Client: The site on this Pseudoalteromonas DUF1266 domain-containing protein mixes hydrophobic helical surfaces with polar backbone and acidic side chains. How can a nanobody satisfy them all?

Target: MHNQSEVPCVVADDATLSSEQKLWLISLSGHLSMQNGYSLNTLKHHNKNYTDESVANGNLSILGNAYGVTTKEELIETLNVFYNTSNSQVFMSCMAELTRNDLLARYYIENKSTAYQNTPIGIMSDWAGIHKFSLARCGIRAFDIGRYAFLCRCGVSVNFLTEEEAWHYLKPIGKLAQTLFISWQEYATSYVVGRCIWQKITTQETYSEPNPDFNFSHDLFEKINDTAATLQSILADDEHPWCQLDWEMDF

Starting nanobody: QVQLVESGGGMVQPGGSLRLSCAASGFLFEYINMSWVRRAPGKGPEWVSTIRANDGATYYADSVKGRFTISRDNAKNTLYLQMNSLKPEDTALYYCARIVNGFFLFRRYTHWGQGTQVTVSS

The predicted pose of the binder on its target:
């Protein structure tokens, strides 16, 4: 049972994080960081090819365009949402319904429609069915966790959060991740499936607006392929933290 | 605090023109996607137009395509809707709104203005 109101606020905390603990927490954003070209070696987002000012402006754009965040207060509200509210609860509900419908297969066959299949719940149900064995325990919770970690780092880069504040937000999400997952492999699967669902839902929403130049199938394929290619790049790199760090980190 | 204040509404004859403005404050306007939404008497909200922050791309409902033009001035924190060739069916309360594509945050519109009335009649 998850408490409803707040991310643990910045509190006095005497424990100093080790370099490995810091890398572990930062690495929760590993997939999204790679897609944006950001190093995992620093809390603040950094890319050797860009000035700090350019990275900060890019992070303001990401925060505003993707998350509707342009103030510290909006950032904290969004972190609270990702900590407390879980897209994975919807995913798990879809999975439970599919399990019931496997027992009542006749009803499942008769419930399909094209209009339903393009709704957020319909899309969620399709992906829950595909992944009901691999994600039976934790659903897509890592997509929220990975975005939370990435947003903490954005917060530092745009000066909405101090580094001390960011570590205080990151420790609770790291502990939550360890409660939910048992390996980087399980975390990675949960994250990329959640991202693919998000990509389909957001692409479908864009396609539903009057935009005759938009090619839904091509655009969706490119987005999904990019998500998969990013994961392949991570897993092919023996030195990537998802390949190097033990999941069991003491915080 | 986020504020959106619409202005520029009024009465016009069919075929006339109006330019709506929306003054934005309390947030970094240049990073936020913005929309116009209208509510005709006795009807629910109808999306009119969207302009994206990152590339300035514009989108229009079929009912207004070719007649309305959305634009923004980031230096002035202002969103505009140029409305030409107005028809009686364009009569509505017009709102500007902040819009996001939230996956599970299903609200596409996070903040709204109070609206400005447009009345098209003989």
């Amino acid at each position: 049972m998850h408490n409803q109101s707040e991310v643990p606020c910045v509190v006095a905390d005497d424990a100093t994080l080790s370099s490995e603990q810091k890398l572990w927490l930062i690495s929760l954003s590993g997939h999204l960081s790679m897609q944006n070209g950001y190093s995992l070696n620093t809390l603040k987002h950094h890319n050797k090819n860009y000035t700090d000012e350019s990275v900060a402006n890019g992070n303001l754009s990401i925060l505003g365009n993707a998350y509707g965040v342009t103030t510290k207060e909006e950032l904290i509200e969004t972190l609270n949402v990702f900590y407390n509210t879980s897209n994975s609860q919807v995913f798990m509900s879809c999975m439970a319904e599919l399990t019931r419908n496997d027992l009542l297969a006749r009803y499942y066959i008769e419930n399909k429609s094209t209009a339903y299949q393009n709704t957020p719940i319909g899309i969620m149900s399709d992906w829950a069915g595909i992944h009901k064995f691999s994600l039976a325990r934790c659903g897509i919770r890592a997509f929220d966790i990975g975005r939370y970690a990435f947003l903490c780092r954005c917060g530092v880069s745009v000066n909405f959060l101090t580094e001390e504040e960011a570590w205080h937000y990151l420790k609770p999400i790291g502990k939550l991740a360890q409660t939910l997952f048992i390996s980087w492999q399980e975390y990675a699967t949960s994250y990329v499936v959640g991202r693919c669902i998000w990509q389909k839902i957001t692409t479908q929403e864009t396609y539903s607006e009057p935009n005759p130049d938009f090619n839904f199938s091509h655009d969706l394929f490119e987005k999904i392929n990019d998500t998969a290619a990013t994961l392949q790049s991570i897993l092919a790199d023996d030195e990537h933290p998802w390949c190097q760090l033990d999941w069991e980190m003491d915080f | 605090q986020v504020q959106l204040v619409e202005s520029g509404g009024g009465m016009v004859q069919p075929g006339g023109s109006l330019r709506l403005s929306c003054a934005a404050s309390g947030f970094l306007f240049e990073y936020i996607n913005m929309s116009w939404v209208r509510r005709a008497p006795g009807k629910g909200p109808e999306w009119v137009s969207t302009i994206r922050a990152n590339d300035g791309a514009t989108y229009y409902a079929d009912s207004v395509k070719g007649r309305f033009t959305i634009s923004r001035d980031n230096a002035k924190n202002t969103l505009y809707l140029q409305m030409n060739s107005l028809k009686p069916e364009d009569t509505a309360l017009y709102y500007c709104a902040r819009i996001v594509n939230g996956f599970f945050l299903f609200r596409r519109y996070t903040h709204w203005g109070q609206g400005t009335q447009v009345t098209v009649s003989s």

Consultant: Every structure and binding effect here is computed, not measured in a laboratory. Numbering is sequential along each chain, with no antibody scheme. Initially, the binder's CDR1 lies along target Leu60 to Thr70. In CDR3, Arg98 pairs with target Glu74, and Phe103 occupies a pocket including target Met124, Ile197 and Trp198.

Client: What do the binder substitutions p.Ile99Gly, p.Asn101Pro and p.Phe103Met do?

Consultant: This variant scores far below the start, with no reliable pose. Removing the pocket's aromatic ring may matter, and glycine and proline could reshape CDR3.

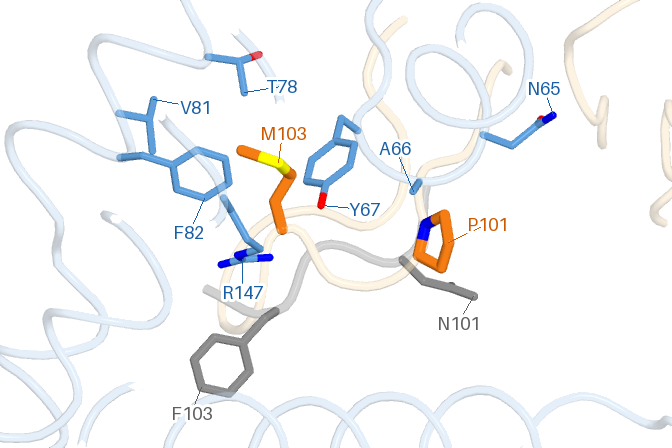
Binder p.Phe103Met and p.Asn101Pro, with old side chains gray and new ones orange, near target Ala66, Tyr67 and Phe82 in blue. The close-ups each come from a single predicted structure, whose polar contacts are dashed; the description keeps to bonds found in a majority of the models.

Client: And p.Leu28Thr, p.Asn101Met and p.Gly102Ala?

Consultant: They outperform the start in silico, making this the current lead. Met101 rests against target Thr202 and Tyr207, and its backbone hydrogen-bonds to Trp198, which asparagine only grazed. Where glycine had no steady partner, Ala102 touches target Tyr67 and bonds through its backbone to Ala66 and Arg147. Thr28 still meets target Thr70 but loses a backbone bond. The pose shifts, leaving binder Phe103 on target Val81 and Phe82, and binder Phe104 in the pocket.

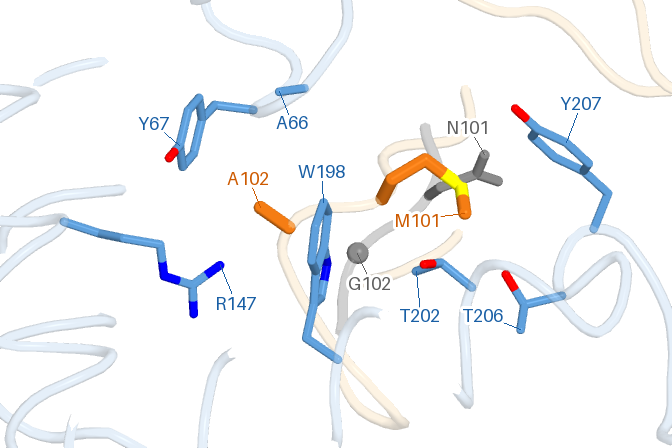
Binder p.Asn101Met and p.Gly102Ala with target Ala66, Arg147 and Trp198.

Client: How about p.Thr28Gln, p.Arg52Gly, p.Val100Asp and p.Arg108Lys?

Consultant: The set is computed to be strongly unfavorable, and its placement is uncertain. One possible cost is putting a charge where binder Val100 lay against target Tyr67.

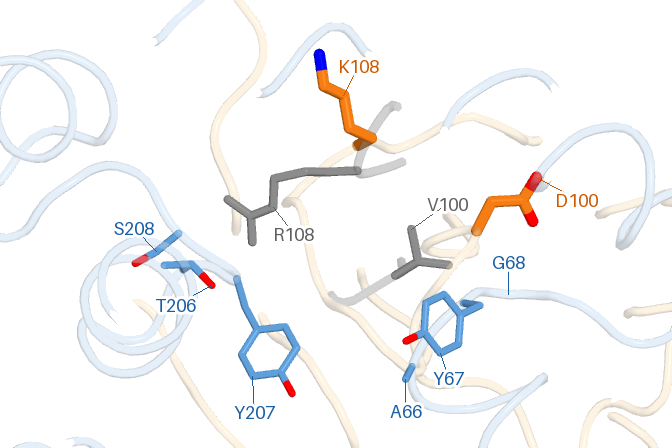
Binder p.Arg108Lys and p.Val100Asp, laid onto the earlier pose, near target Tyr67 and Ser208.

Client: What of p.Phe27Trp, p.Arg52Lys, p.Tyr59Phe and p.Leu105Gln?

Consultant: It is far inferior by the score, without a dependable pose. Binder Leu105 covered target Val90 and Pro120, a nonpolar patch that may suit glutamine poorly, though the other substitutions could contribute.

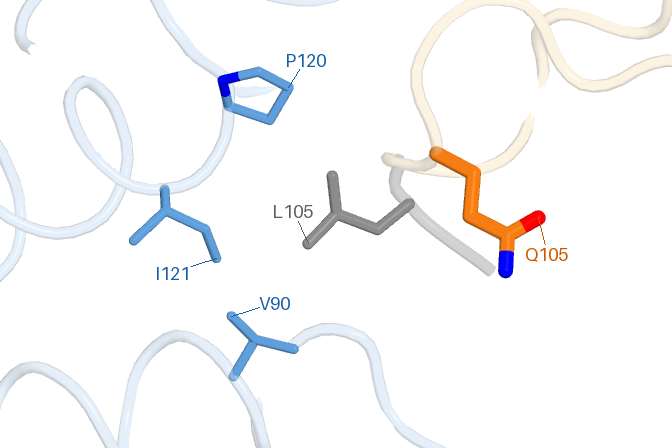
Binder p.Leu105Gln with target Val90, Pro120 and Ile121.

Client: And p.Met101Lys, p.Phe103Trp, p.Phe104Asp and p.Arg108Met?

Consultant: These are expected to hurt badly. The pose moves, and binder positions 101, 103 and 104 keep only glancing contacts. Phe104 sat among target Met124, Phe143 and Trp198; aspartate lies outside that pocket, plausibly because burying a charge is costly.

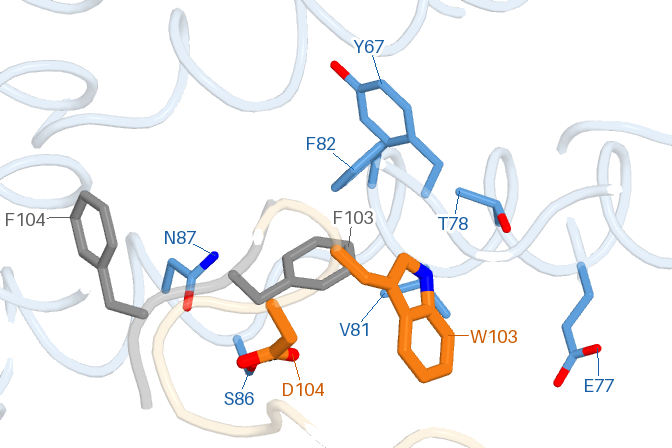
Binder p.Phe104Asp and p.Phe103Trp, with the old binder laid onto the new pose, near target Val81, Phe82 and Asn87.

Client: What happens with p.Arg52Ile and p.Arg108Ser?

Consultant: The pair underperforms heavily in silico and yields no trustworthy pose. The arginines only brushed target Tyr207 and Ser208, so their contacts don't explain it.

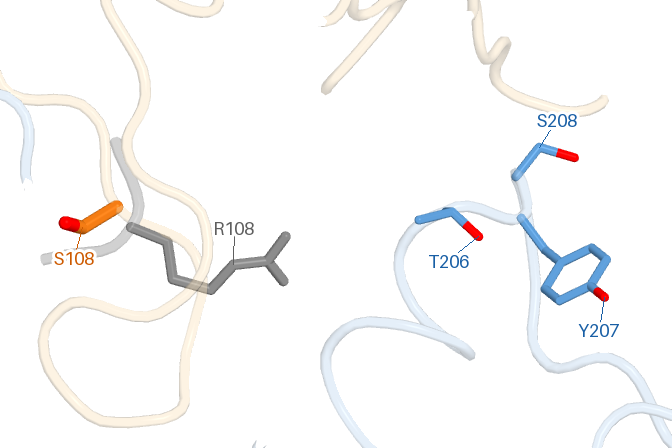
Binder p.Arg108Ser with target Thr206, Tyr207 and Ser208.

Client: And p.Phe27Trp with p.Leu105Phe?

Consultant: That scores far below the current lead, its pose unresolved. Binder Phe27 skimmed target Thr70, while binder Leu105 met target Val90 and Pro120. Both side chains grow, but neither can be blamed separately.

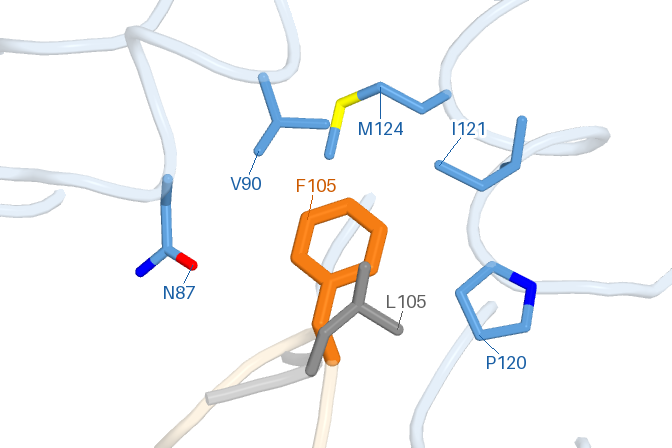
Binder p.Leu105Phe with target Val90, Pro120 and Met124.

Client: How do p.Asn33His, p.Tyr59Leu, p.Val100Asn and p.Phe106Glu fare?

Consultant: They are computed to be favorable, and all carry forward. Asn100 replaces valine's packing against target Tyr67 with a hydrogen bond to its backbone. His33 keeps the bond to target Asn65's backbone and adds packing. Position 59, in CDR2, moves from target Tyr207 to Glu205 and Thr206, while binder Glu106 has no stable partner. Satisfying more of the target's polar backbone may be the gain.

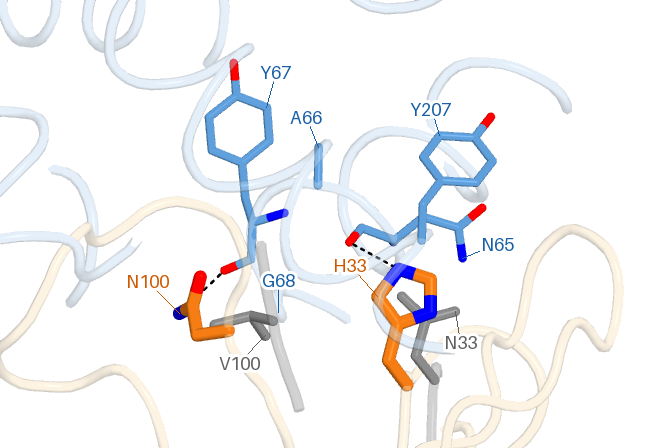
Binder p.Val100Asn and p.Asn33His with target Asn65 and Tyr67.

Client: What about p.Thr28Leu, p.His33Pro, p.Met101Asn and p.Phe103Gly?

Consultant: By the score, they are far inferior to the new lead. Glycine has no side chain to cover target Val81 and Phe82, and proline cannot donate histidine's hydrogen bond to target Asn65. Binder position 101 also loses its bond to target Trng198. Any of these could matter.

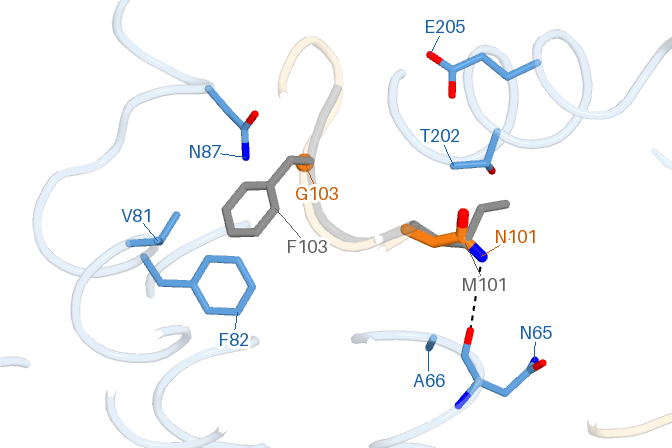
Binder p.Met101Asn and p.Phe103Gly with target Val81, Phe82 and Thr202.

Client: And p.Tyr31Val, p.Ala102Trp and p.Phe104Leu?

Consultant: Together they are expected to hurt greatly. Trp102 reaches target Val81 and Phe82 but gives up alanine's backbone bonds, and Leu104 no longer reaches target Phe143, Ile197 or Ile201. The pose shifts, taking binder Thr28 and Ile32 off target Thr70. Extra bulk at 102 and an underfilled pocket are plausible causes.

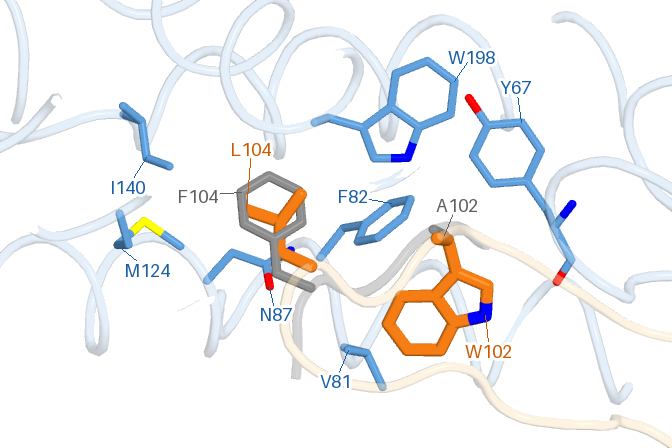
Binder p.Phe104Leu and p.Ala102Trp with target Tyr67, Phe82, Met124 and Trp198.

Client: What do p.Tyr31Asn and p.Asn54Asp do?

Consultant: This variant scores far below the current lead. Asn31 retains a backbone bond to target Asn65 but loses tyrosine's contact with target Leu60, Ser61 and Gly64. Binder Asp54 gains a backbone bond to target Asn65, apparently too little to compensate.

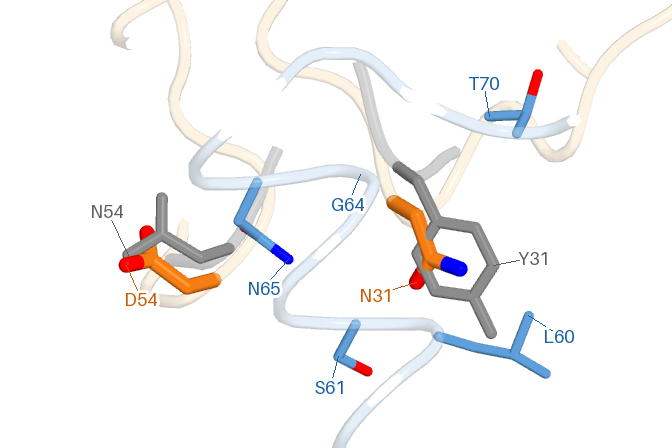
Binder p.Tyr31Asn and p.Asn54Asp with target Leu60, Ser61 and Asn65.

Client: How about p.Phe27Asp, p.Ile32Arg, p.Leu59Ile and p.Glu106Tyr?

Consultant: They are computed to be very unfavorable. Binder Ile32 nestled against target Gly64, Gly68 and Thr70, a surface that long, charged arginine hardly engages. Binder Tyr31 also loses packing and a backbone bond, suggesting that CDR1 is unseated.

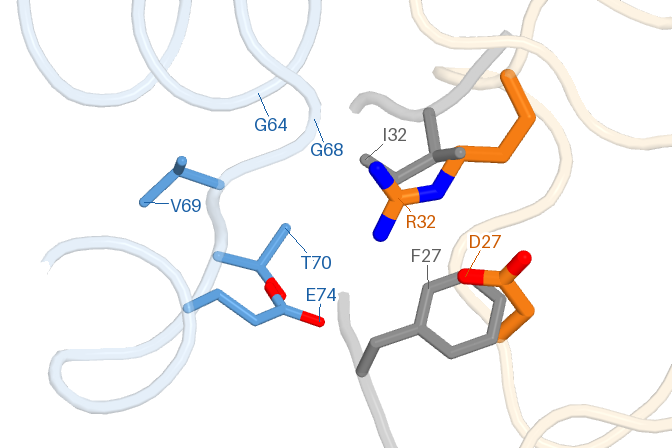
Binder p.Ile32Arg and p.Phe27Asp with target Gly64, Gly68 and Thr70.

Client: And p.Arg52His, p.Leu59Asn, p.Arg98Lys and p.Leu105Tyr?

Consultant: The variant underperforms in silico. His52 loses the hydrogen bond that arginine makes to target Thr206 in the current lead, a possible cause. Asn59 trades packing for a bond to target Glu205's backbone, and Lys98 preserves the salt bridge with target Glu74. Tyr105 keeps target Val90 and Ile121 but leaves Pro120 and Met124.

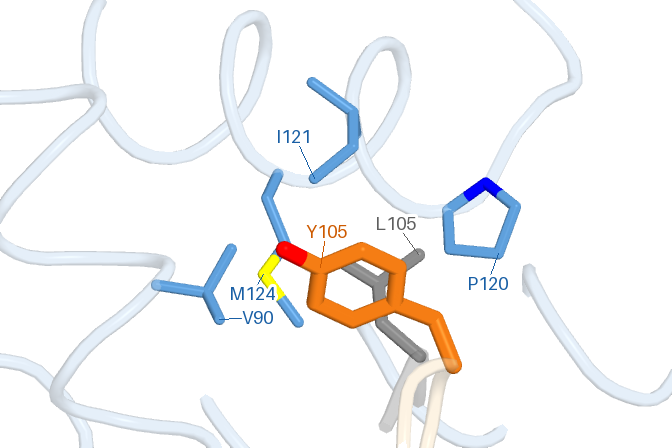
Binder p.Leu105Tyr with target Val90, Pro120, Ile121 and Met124.

Client: What of p.Ile99Gly, p.Phe103Met, p.Glu106Phe and p.Arg107Phe?

Consultant: It is far inferior by the score. Met103 still covers target Val81 and Phe82, but Phe107 loses arginine's contact with that valine. Binder Arg108's salt bridge to target Glu205 disappears, as does binder Phe104's backbone bond to target Asn87. Glycine may loosen CDR3, though nothing isolates it.

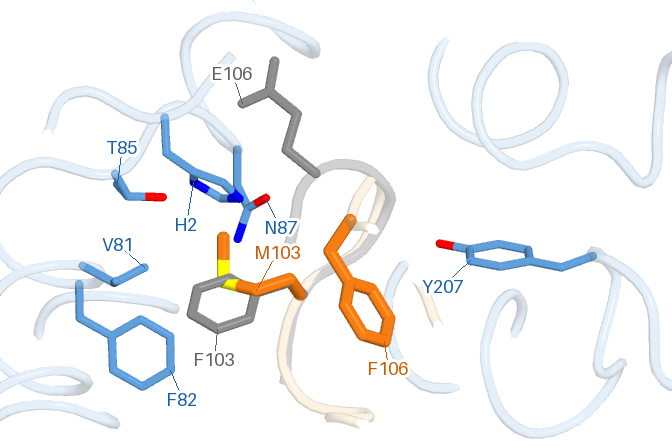
Binder p.Phe103Met and p.Glu106Phe with target Val81, Phe82 and Thr85.

Client: And p.Ile99Val with p.Leu105Tyr?

Consultant: This pair scores above the current lead and replaces it. Binder position 99 has no steady target contact before or after. Like leucine, Tyr105 lies on target Val90, Pro120 and Ile121, though it misses Met124, so the contacts don't explain the gain. The same tyrosine appears in a losing variant, which suggests that its companions matter.

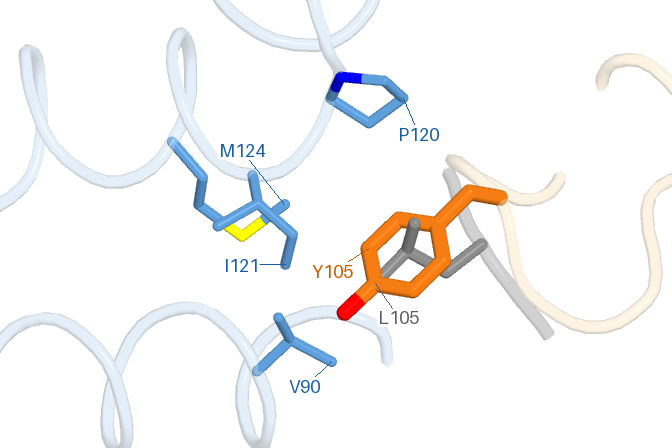
Binder p.Leu105Tyr beside target Val90, Pro120 and Ile121.

Client: Which design is best overall?

Consultant: That one, which scores far above the start and has a confidently predicted interface. It carries p.Leu28Thr, p.Asn33His, p.Tyr59Leu, p.Ile99Val, p.Val100Asn, p.Asn101Met, p.Gly102Ala, p.Leu105Tyr and p.Phe106Glu.

Final nanobody: QVQLVESGGGMVQPGGSLRLSCAASGFTFEYIHMSWVRRAPGKGPEWVSTIRANDGATLYADSVKGRFTISRDNAKNTLYLQMNSLKPEDTALYYCARVNMAFFYERRYTHWGQGTQVTVSS

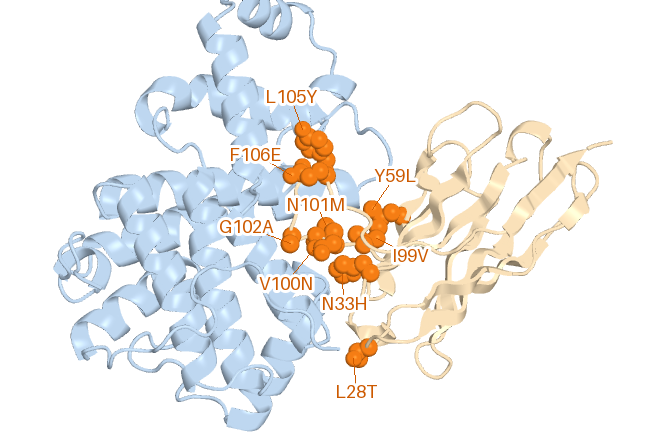
The final complex, with the target pale blue, the binder pale orange and side chains that differ from the start as orange spheres.

Client: So what does this target want from a binder?

Consultant: The predictions favor a hydrophobic CDR3 tip: Phe104 in the target's Met124 and Trp198 pocket, Phe103 over target Val81 and Phe82, Tyr105 on target Val90 and Pro120, and Met101 against target Thr202. They also favor hydrogen bonds to the target backbone from Asn65 to Gly68, supplied by the binder's polar His33 and Asn100, small Ala102 and cationic Arg98, which also pairs with target Glu74. Aromatic Tyr31 and branched Ile32 seat the binder's CDR1.

They disfavor charge at binder positions 32 and 104, shrinking 31, 103 or 104, bulk at 102, glycine at 99 and replacing Arg52. Because substitutions always come in groups here, each preference remains an inference.